# Fitting a minibinder to a sugar epimerase

The surface this binder covers on dTDP-4-dehydrorhamnose 3,5-epimerase, from Actinomycetota, is a stretch of beta strands bordered by loops and a helix.

The target sequence: MNCSVSSAGVLRGLHFAQLPPSQAKYVTCVSGSVFDVVVDIREGSPTFGRWDSVLLDDQDRRTIYVSEGLAHGFLALQDNSTVMYLCSAEYNPQREHTICATDPTLAVDWPLVDGAAPSLSDRDAAAPSFEDVRASGLLPRWEQTQRFIGEMRGT

The starting minibinder, 63 residues long: MKKRYKFRPFGESEVIEGSLEELIELLKKENYPIIIVFTDDDEDIEEVIELARKNGFSVIIIS

A model of the two together, with the target as the first chain:
Amino acid sequence: MNCSVSSAGVLRGLHFAQLPPSQAKYVTCVSGSVFDVVVDIREGSPTFGRWDSVLLDDQDRRTIYVSEGLAHGFLALQDNSTVMYLCSAEYNPQREHTICATDPTLAVDWPLVDGAAPSLSDRDAAAPSFEDVRASGLLPRWEQTQRFIGEMRGT
Amino acid sequence: MKKRYKFRPFGESEVIEGSLEELIELLKKENYPIIIVFTDDDEDIEEVIELARKNGFSVIIIS
């Protein structure tokens, strides 16, 4: 169980894990609200480089499940926004990476918070571009994800 | 008897309502690698995950 507490306007991510095994995630906002984003970073995917979003807040108490091989991040919309998440596989920090969340190629449409653009930590702001991560060979491959999922089903 | 789900393809705005069988047919027909499924029933989550894995799809579930 991991917990992240963020001030309004703080942007976290985009995080992913190399496959195999990558991680599926359950994510919920237990206090406050976040703009939660998923990016398809799998080479060969028909939706490669596309993103989607959902609002998670403490009123509806929605949980998002995200399959393995995808990148994830969120923007805190209120002070003390608290996100808790569970991962499906062993934590392995050597195989977890960050992509610059404001990468212009991915072009995630992060909302303004109190009229201001998102704030990133020095570490998140220094994260490599999507293109650099791709060139490093770290991105999951869509075909490999499909094979991995099949092995988990019944082999 | 058969449950109905609200779902949409990843990155699309149109929400479609249907059975899991209809979901599978849509994913195959349109070559969608990820689908977003909405449910108010936590008991459905594991069933949707298992079906997606069985058919080689990735899923995002909002519950």

Every structure and outcome here is a computer prediction, with nothing measured at the bench. Each round alters the incumbent, the best design so far. Changed residues always belong to the binder, and the residues they touch belong to the target.

## 1. Phe10 and Ser63

Phe10 nestles among target Val38, Val39, Asp40, Thr47, Arg50, Trp51 and Asp52, while Ser63 pairs backbones with Thr63. Are asparagine in place of Phe10 and arginine in place of Ser63 a good idea?

No, predicted binding drops sharply, and no reliable bound arrangement emerges. Losing such a well-surrounded ring is a plausible cause.

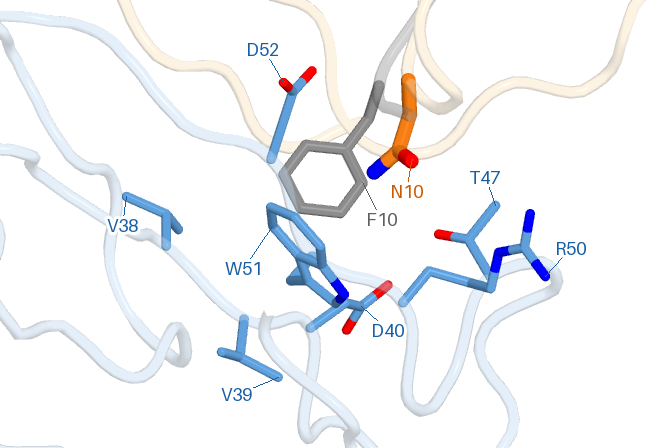
Asparagine (orange) in place of Phe10 (gray), with target residues including Val38, Trp51 and Asp52 in blue. In every panel, a dashed line is a polar contact in that particular model; the description keeps to bonds found in a majority of the models.

## 2. Ile61 and Ile62

Ile61 rests on Tyr65 and pairs with its backbone; Ile62 touches Val54 and Arg62. What affinity change is expected from tryptophan in place of Ile61 and phenylalanine in place of Ile62?

A decrease. Phe62 adds Leu56, but Trp61 only grazes the target and loses the backbone bond. Extra bulk may pry the paired strands apart.

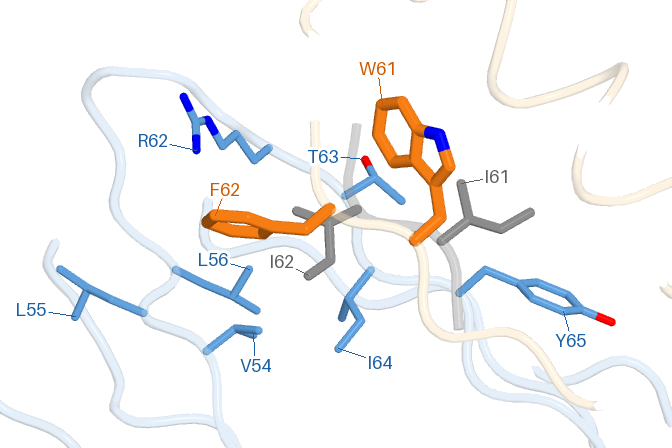
Tryptophan and phenylalanine in place of Ile61 and Ile62, near target Val54, Leu56 and Tyr65.

## 3. Phe10 and Val59

Phe10 fills the patch around Trp51, and Val59 touches Tyr65 while hydrogen bonding to Ser67. With asparagine in place of Phe10 and alanine in place of Val59, is modelled binding tighter or looser?

Far looser, with no dependable placement. Both changes remove hydrophobic surface, so either could contribute.

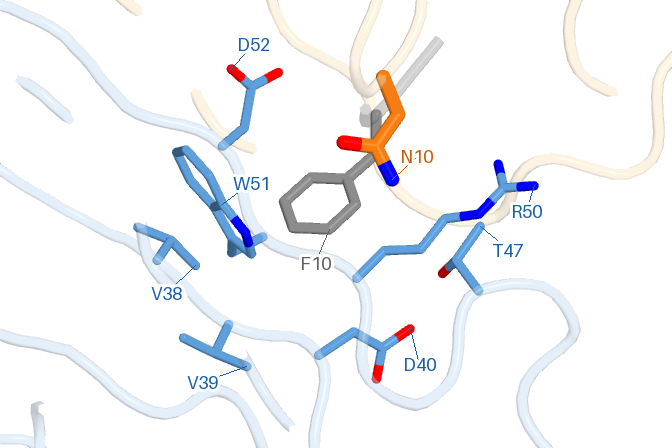
Asparagine in place of Phe10, with target Val38, Arg50 and Trp51.

## 4. Arg8 and Val59

Arg8 forms a salt bridge with Asp52, and Val59 lies against Tyr65. Do histidine in place of Arg8 and leucine in place of Val59 make a stronger binder?

No, it is predicted to be much weaker. His8 hardly reaches Asp52, Leu59 turns to Val38 and Ile64, and binder Ile61 loses its backbone bond to Tyr65. Both charge pairing and strand alignment seem to suffer.

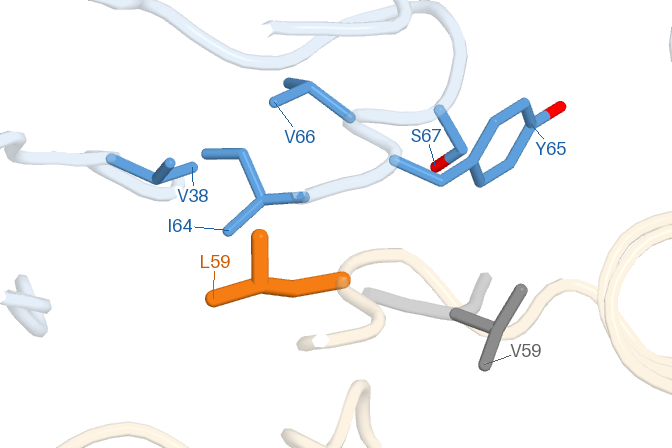
Leucine in place of Val59, beside target Val38, Ile64 and Tyr65.

## 5. Phe10 and Asn31

Phe10 sits against Val38 and its neighbours, whereas Asn31 only brushes Pro46 and Trp142. What do lysine in place of Phe10 and phenylalanine in place of Asn31 do to computed affinity?

They lower it greatly, leaving the binder's position uncertain. A ring elsewhere apparently cannot make up for putting a charge where Phe10 sat.

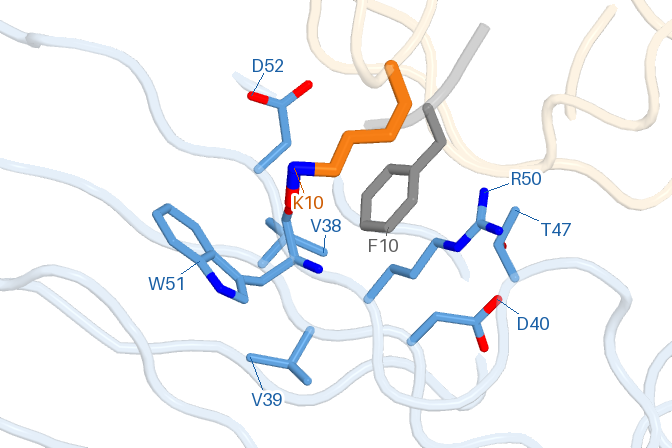
Lysine in place of Phe10, with target Val38, Trp51 and Asp52.

## 6. Ile60 and Ile61

Ile60 contacts Val38 and Ile64, and Ile61 covers Tyr65. Is it a good idea to put tyrosine in place of Ile60 and serine in place of Ile61?

No, predicted binding drops. Tyr60 touches more residues and hydrogen bonds to Asp36, while Ser61 keeps only the backbone bond. Uncovering Tyr65 may cost more than the new contacts repay.

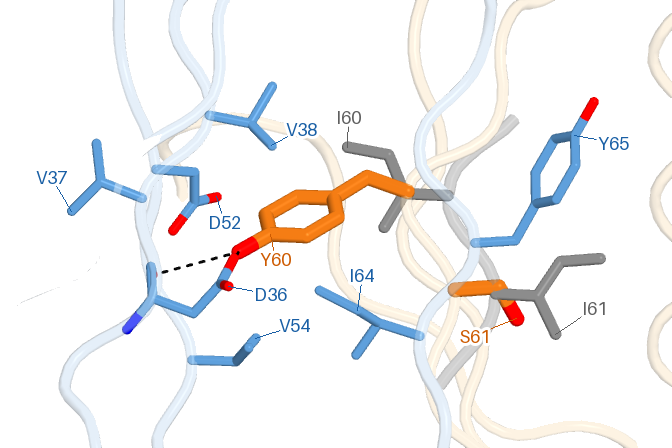
Tyrosine and serine in place of Ile60 and Ile61, near target Asp36, Val38 and Tyr65.

## 7. Arg8 and Ser58

Arg8 pairs with Asp52, and Ser58 hydrogen bonds to Arg42. How is affinity expected to move with asparagine in place of both?

Steeply down, and no convincing complex forms. Asparagine is probably too short and neutral to stand in for arginine, and it may also crowd the serine's site.

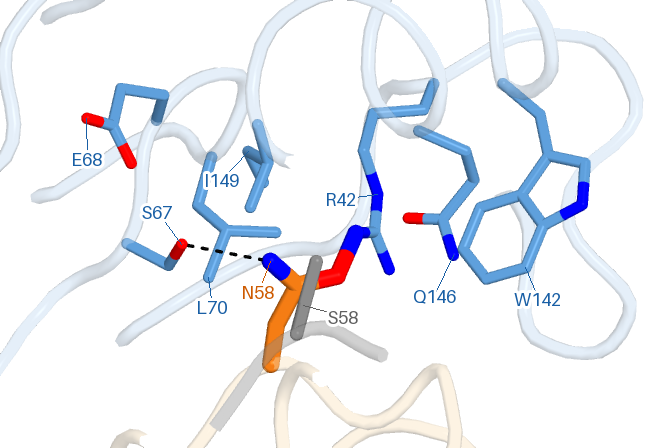
Asparagine in place of Ser58, with target Arg42, Ser67 and Leu70.

## 8. Pro33 and Ser63

Pro33 tucks against Pro46, Thr47 and Trp142; Ser63 bonds to the Thr63 backbone. Is modelled binding tighter or looser with isoleucine in place of Pro33 and leucine in place of Ser63?

Looser. Ile33 trades Thr47 for Ser45 and Leu63 adds packing against Thr63, but binder Phe10 and Ile60 each lose a partner. Proline's rigidity may help seat the binder.

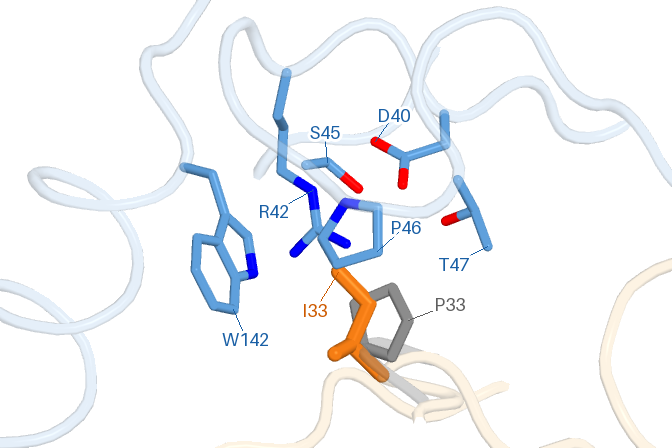
Isoleucine in place of Pro33, beside target Ser45, Pro46 and Trp142.

## 9. Arg8 and Ile60

Arg8 bridges to Asp52, and Ile60 meets Val38 and Ile64. Is the binder stronger with valine in place of Arg8 and histidine in place of Ile60?

No, it is predicted to be far weaker, with no trustworthy docking. Losing a salt bridge while setting a polar ring on hydrophobic ground could explain that.

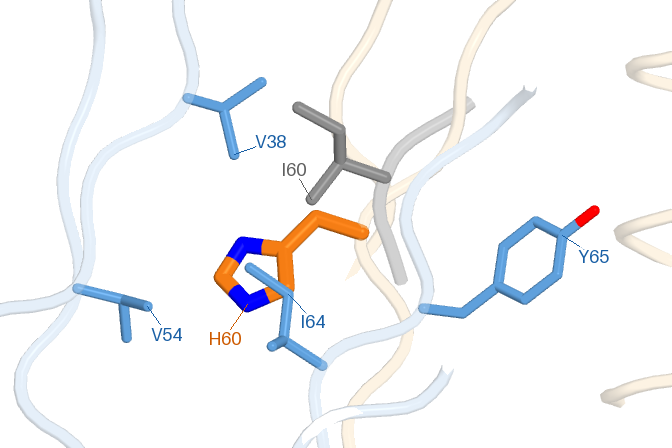
Histidine in place of Ile60, overlaid on the earlier pose near target Val38 and Ile64.

## 10. Phe10 and Pro33

Phe10 and Pro33 share Thr47 as a partner, and Phe10 also touches Arg50. What happens to computed affinity with arginine in place of Phe10 and serine in place of Pro33?

It falls a long way, and the binder cannot be placed with confidence. Two nonpolar contacts turn polar, and target Arg50 might repel the new charge.

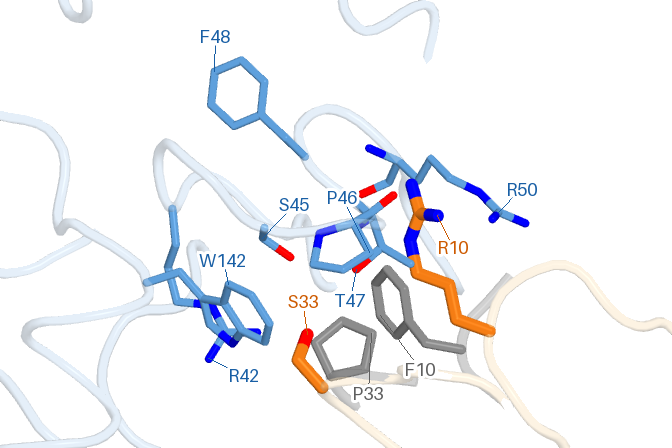
Arginine and serine in place of Phe10 and Pro33, overlaid on the earlier pose near target Pro46, Arg50 and Trp142.

## 11. Phe10 and Glu12

Phe10 presses on the patch containing Arg50 and Asp52, both of which Glu12 merely skims. Asparagine in place of Phe10 and lysine in place of Glu12: good idea or bad?

Bad, as predicted binding plunges. The binder shifts, Asn10 hydrogen bonds to Asp52 and Ser53, Lys12 finds no lasting partner, and binder Arg8 loses its salt bridge. Hydrogen bonds seem a poor substitute for the ring's packing.

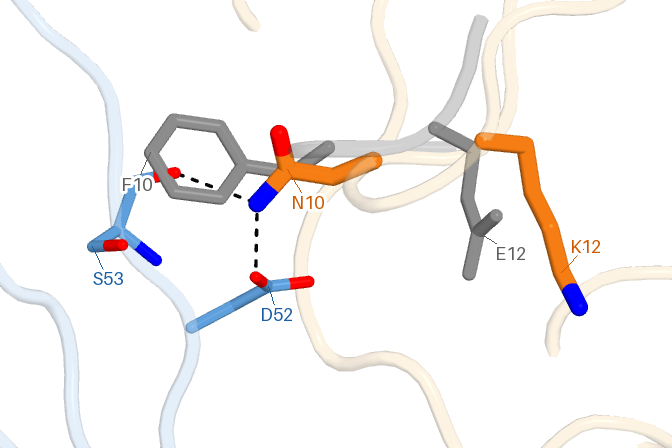
Asparagine and lysine in place of Phe10 and Glu12, near target Asp52 and Ser53, with the old binder overlaid on the new pose.

## 12. Glu46 and Arg53

On the binder's second helix, Glu46 has no regular partner, while Arg53 bridges to Glu68 and touches Ile149 and Met152. What affinity change is expected from aspartate in place of Glu46 and threonine in place of Arg53?

A decrease. Asp46 stays unengaged, and Thr53 touches Ile149 and Arg153. The lost salt bridge to Glu68 is the likely cost.

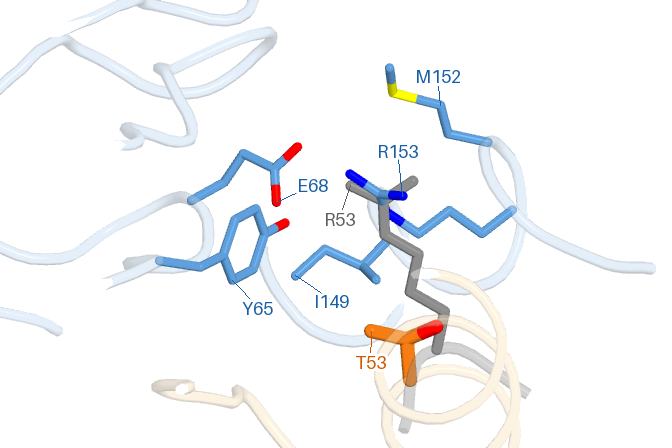
Threonine in place of Arg53, with target Glu68, Ile149 and Arg153.

## 13. Arg8 and Ala52

Arg8 pairs with Asp52, while the binder's helical Ala52 touches nothing consistently. With lysine in place of each, is modelled binding tighter or looser?

Tighter, and this variant replaces the starting design as the incumbent. Lys8 preserves the salt bridge. Lys52 hydrogen bonds to Tyr65 and takes over Glu68 and Ile149 from binder Arg53. Its long, positively tipped chain plausibly drives the gain, though neither change is tested alone.

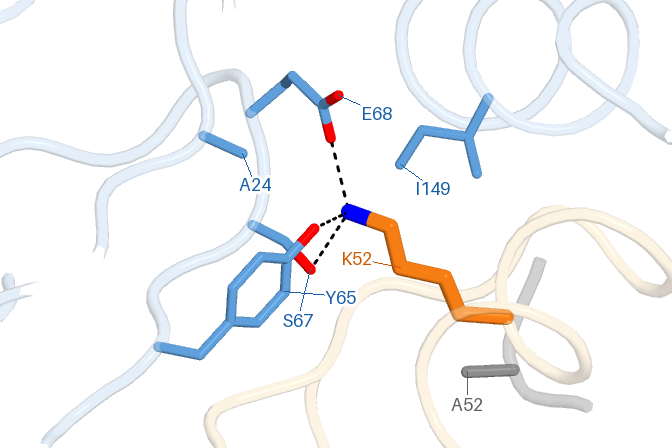
Lysine in place of Ala52, beside target Tyr65, Glu68 and Ile149.

## 14. Arg53 and Ser63

Arg53 now hydrogen bonds to the Thr155 backbone, and Ser63 still pairs with Thr63. What do glutamate in place of Arg53 and arginine in place of Ser63 do to computed affinity?

They raise it, and both carry forward. Arg63 keeps the backbone bond, and Glu53 leans on Met152 but sits near the like-charged Glu68. These contacts do not explain the gain.

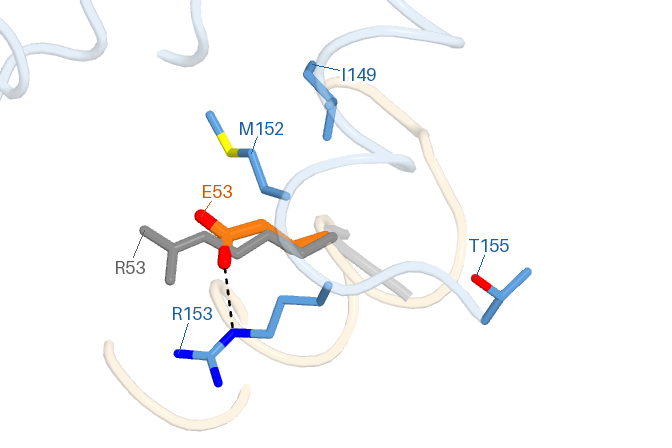
Glutamate in place of Arg53, near target Met152, Arg153 and Thr155.

## 15. Lys2 and Ser58

Lys2 has no stable contact, while Ser58 hydrogen bonds to Arg42. Are arginine in place of Lys2 and alanine in place of Ser58 a good idea?

No, predicted binding drops heavily. Arg2 remains unengaged, and Ala58 only grazes Arg42, Ser67 and Ile149. The missing hydroxyl is the likelier cause.

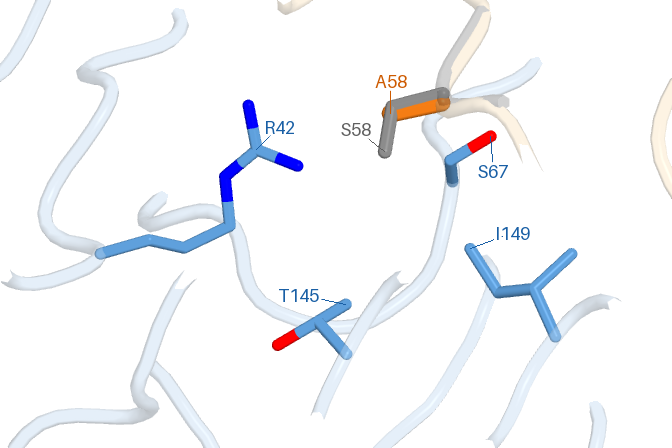
Alanine in place of Ser58, with target Arg42, Ser67 and Ile149.

## 16. Pro33 and Val59

Pro33 touches Pro46, Thr47 and Trp142, and its backbone now bonds to Arg42; Val59 rests on Tyr65. What is expected of affinity with leucine in place of Pro33 and alanine in place of Val59?

A large decrease. Leu33 loses Arg42 and Thr47, and Ala59 keeps its Ser67 bonds but leaves Tyr65. A poorer fit at either site could be responsible.

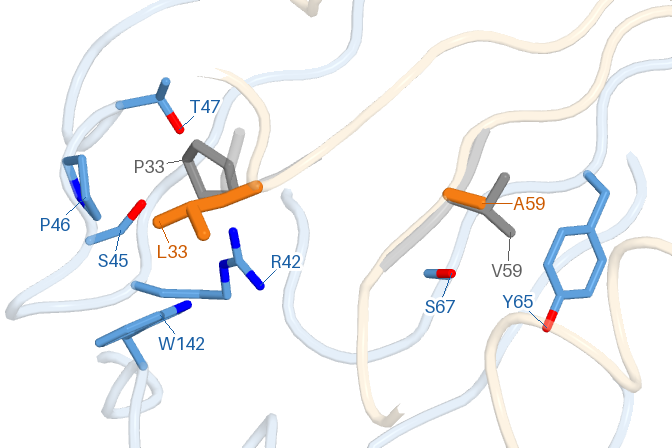
Leucine and alanine in place of Pro33 and Val59, near target Arg42, Tyr65 and Trp142.

## 17. Pro33 and Phe57

Pro33 holds the target loop around Pro46, while Phe57 lightly brushes Ser67 and Ile149. Does leucine in place of both make modelled binding tighter or looser?

Much looser. Leu57 remains marginal, and Leu33 keeps only a faint touch on Thr47. Binder Glu12 gains a salt bridge to Arg50, which apparently cannot offset the lost loop contacts.

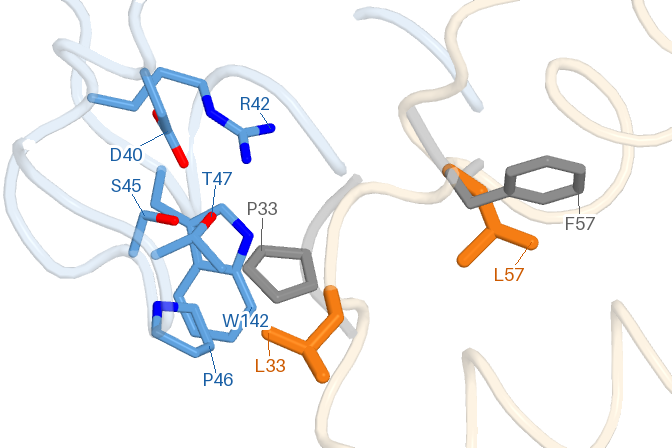
Leucine in place of both Pro33 and Phe57, with target Arg42, Thr47 and Trp142.

## 18. Lys52 and Glu53

Lys52 engages Tyr65, Glu68 and Ile149, and Glu53 touches Met152. Do phenylalanine in place of Lys52 and glutamine in place of Glu53 give a stronger binder?

No, the prediction is far weaker. Gln53 meets Ile149 and hydrogen bonds to Arg153, but Phe52 finds no steady partner. As in round 12, leaving Glu68 without its salt bridge probably hurts.

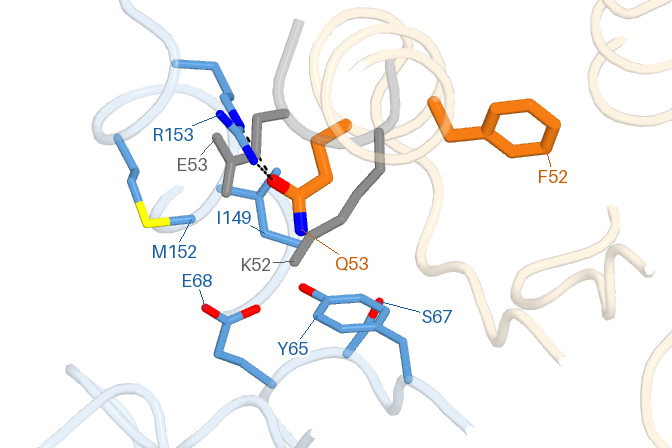
Phenylalanine and glutamine in place of Lys52 and Glu53, near target Tyr65, Glu68 and Arg153.

## What this target wants

The best design comes from round 14 and is predicted to bind far better than the start. It carries lysine in place of both Arg8 and Ala52, glutamate in place of Arg53 and arginine in place of Ser63.

Its sequence: MKKRYKFKPFGESEVIEGSLEELIELLKKENYPIIIVFTDDDEDIEEVIELKEKNGFSVIIIR

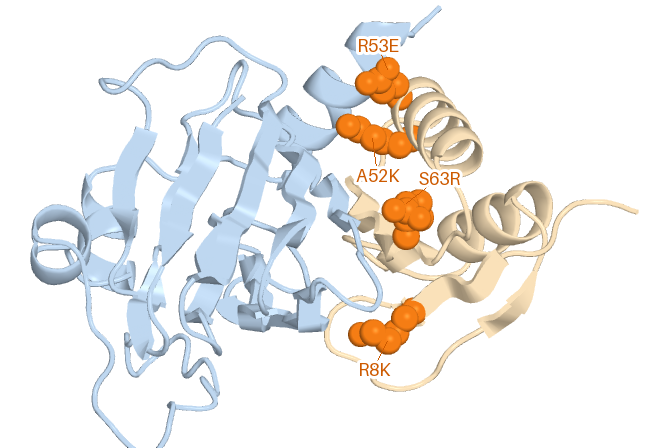
The final complex, with the target pale blue, the binder pale orange and the side chains that differ from the start as orange spheres.

Changes always come in pairs here, so lessons about single positions are inferences. The predictions favor a binder strand that pairs with the target backbone at Thr63, Tyr65 and Ser67, carrying beta-branched hydrophobic residues at positions 59 to 62. They also favor an aromatic ring at binder position 10 against target Val38 and Trp51, proline at 33 against target Pro46 and Trp142, and a small hydroxyl at 58 for target Arg42.

Around that core, they favor long positive side chains at binder positions 8 and 52, facing target Asp52 and Glu68. Positions 53 and 63 accept glutamate and arginine once Lys52 is present. The changes to avoid are polar or charged replacements for Phe10, replacing Pro33 or Ser58, resizing the strand's hydrophobic residues, and leaving either target acid without a positive partner.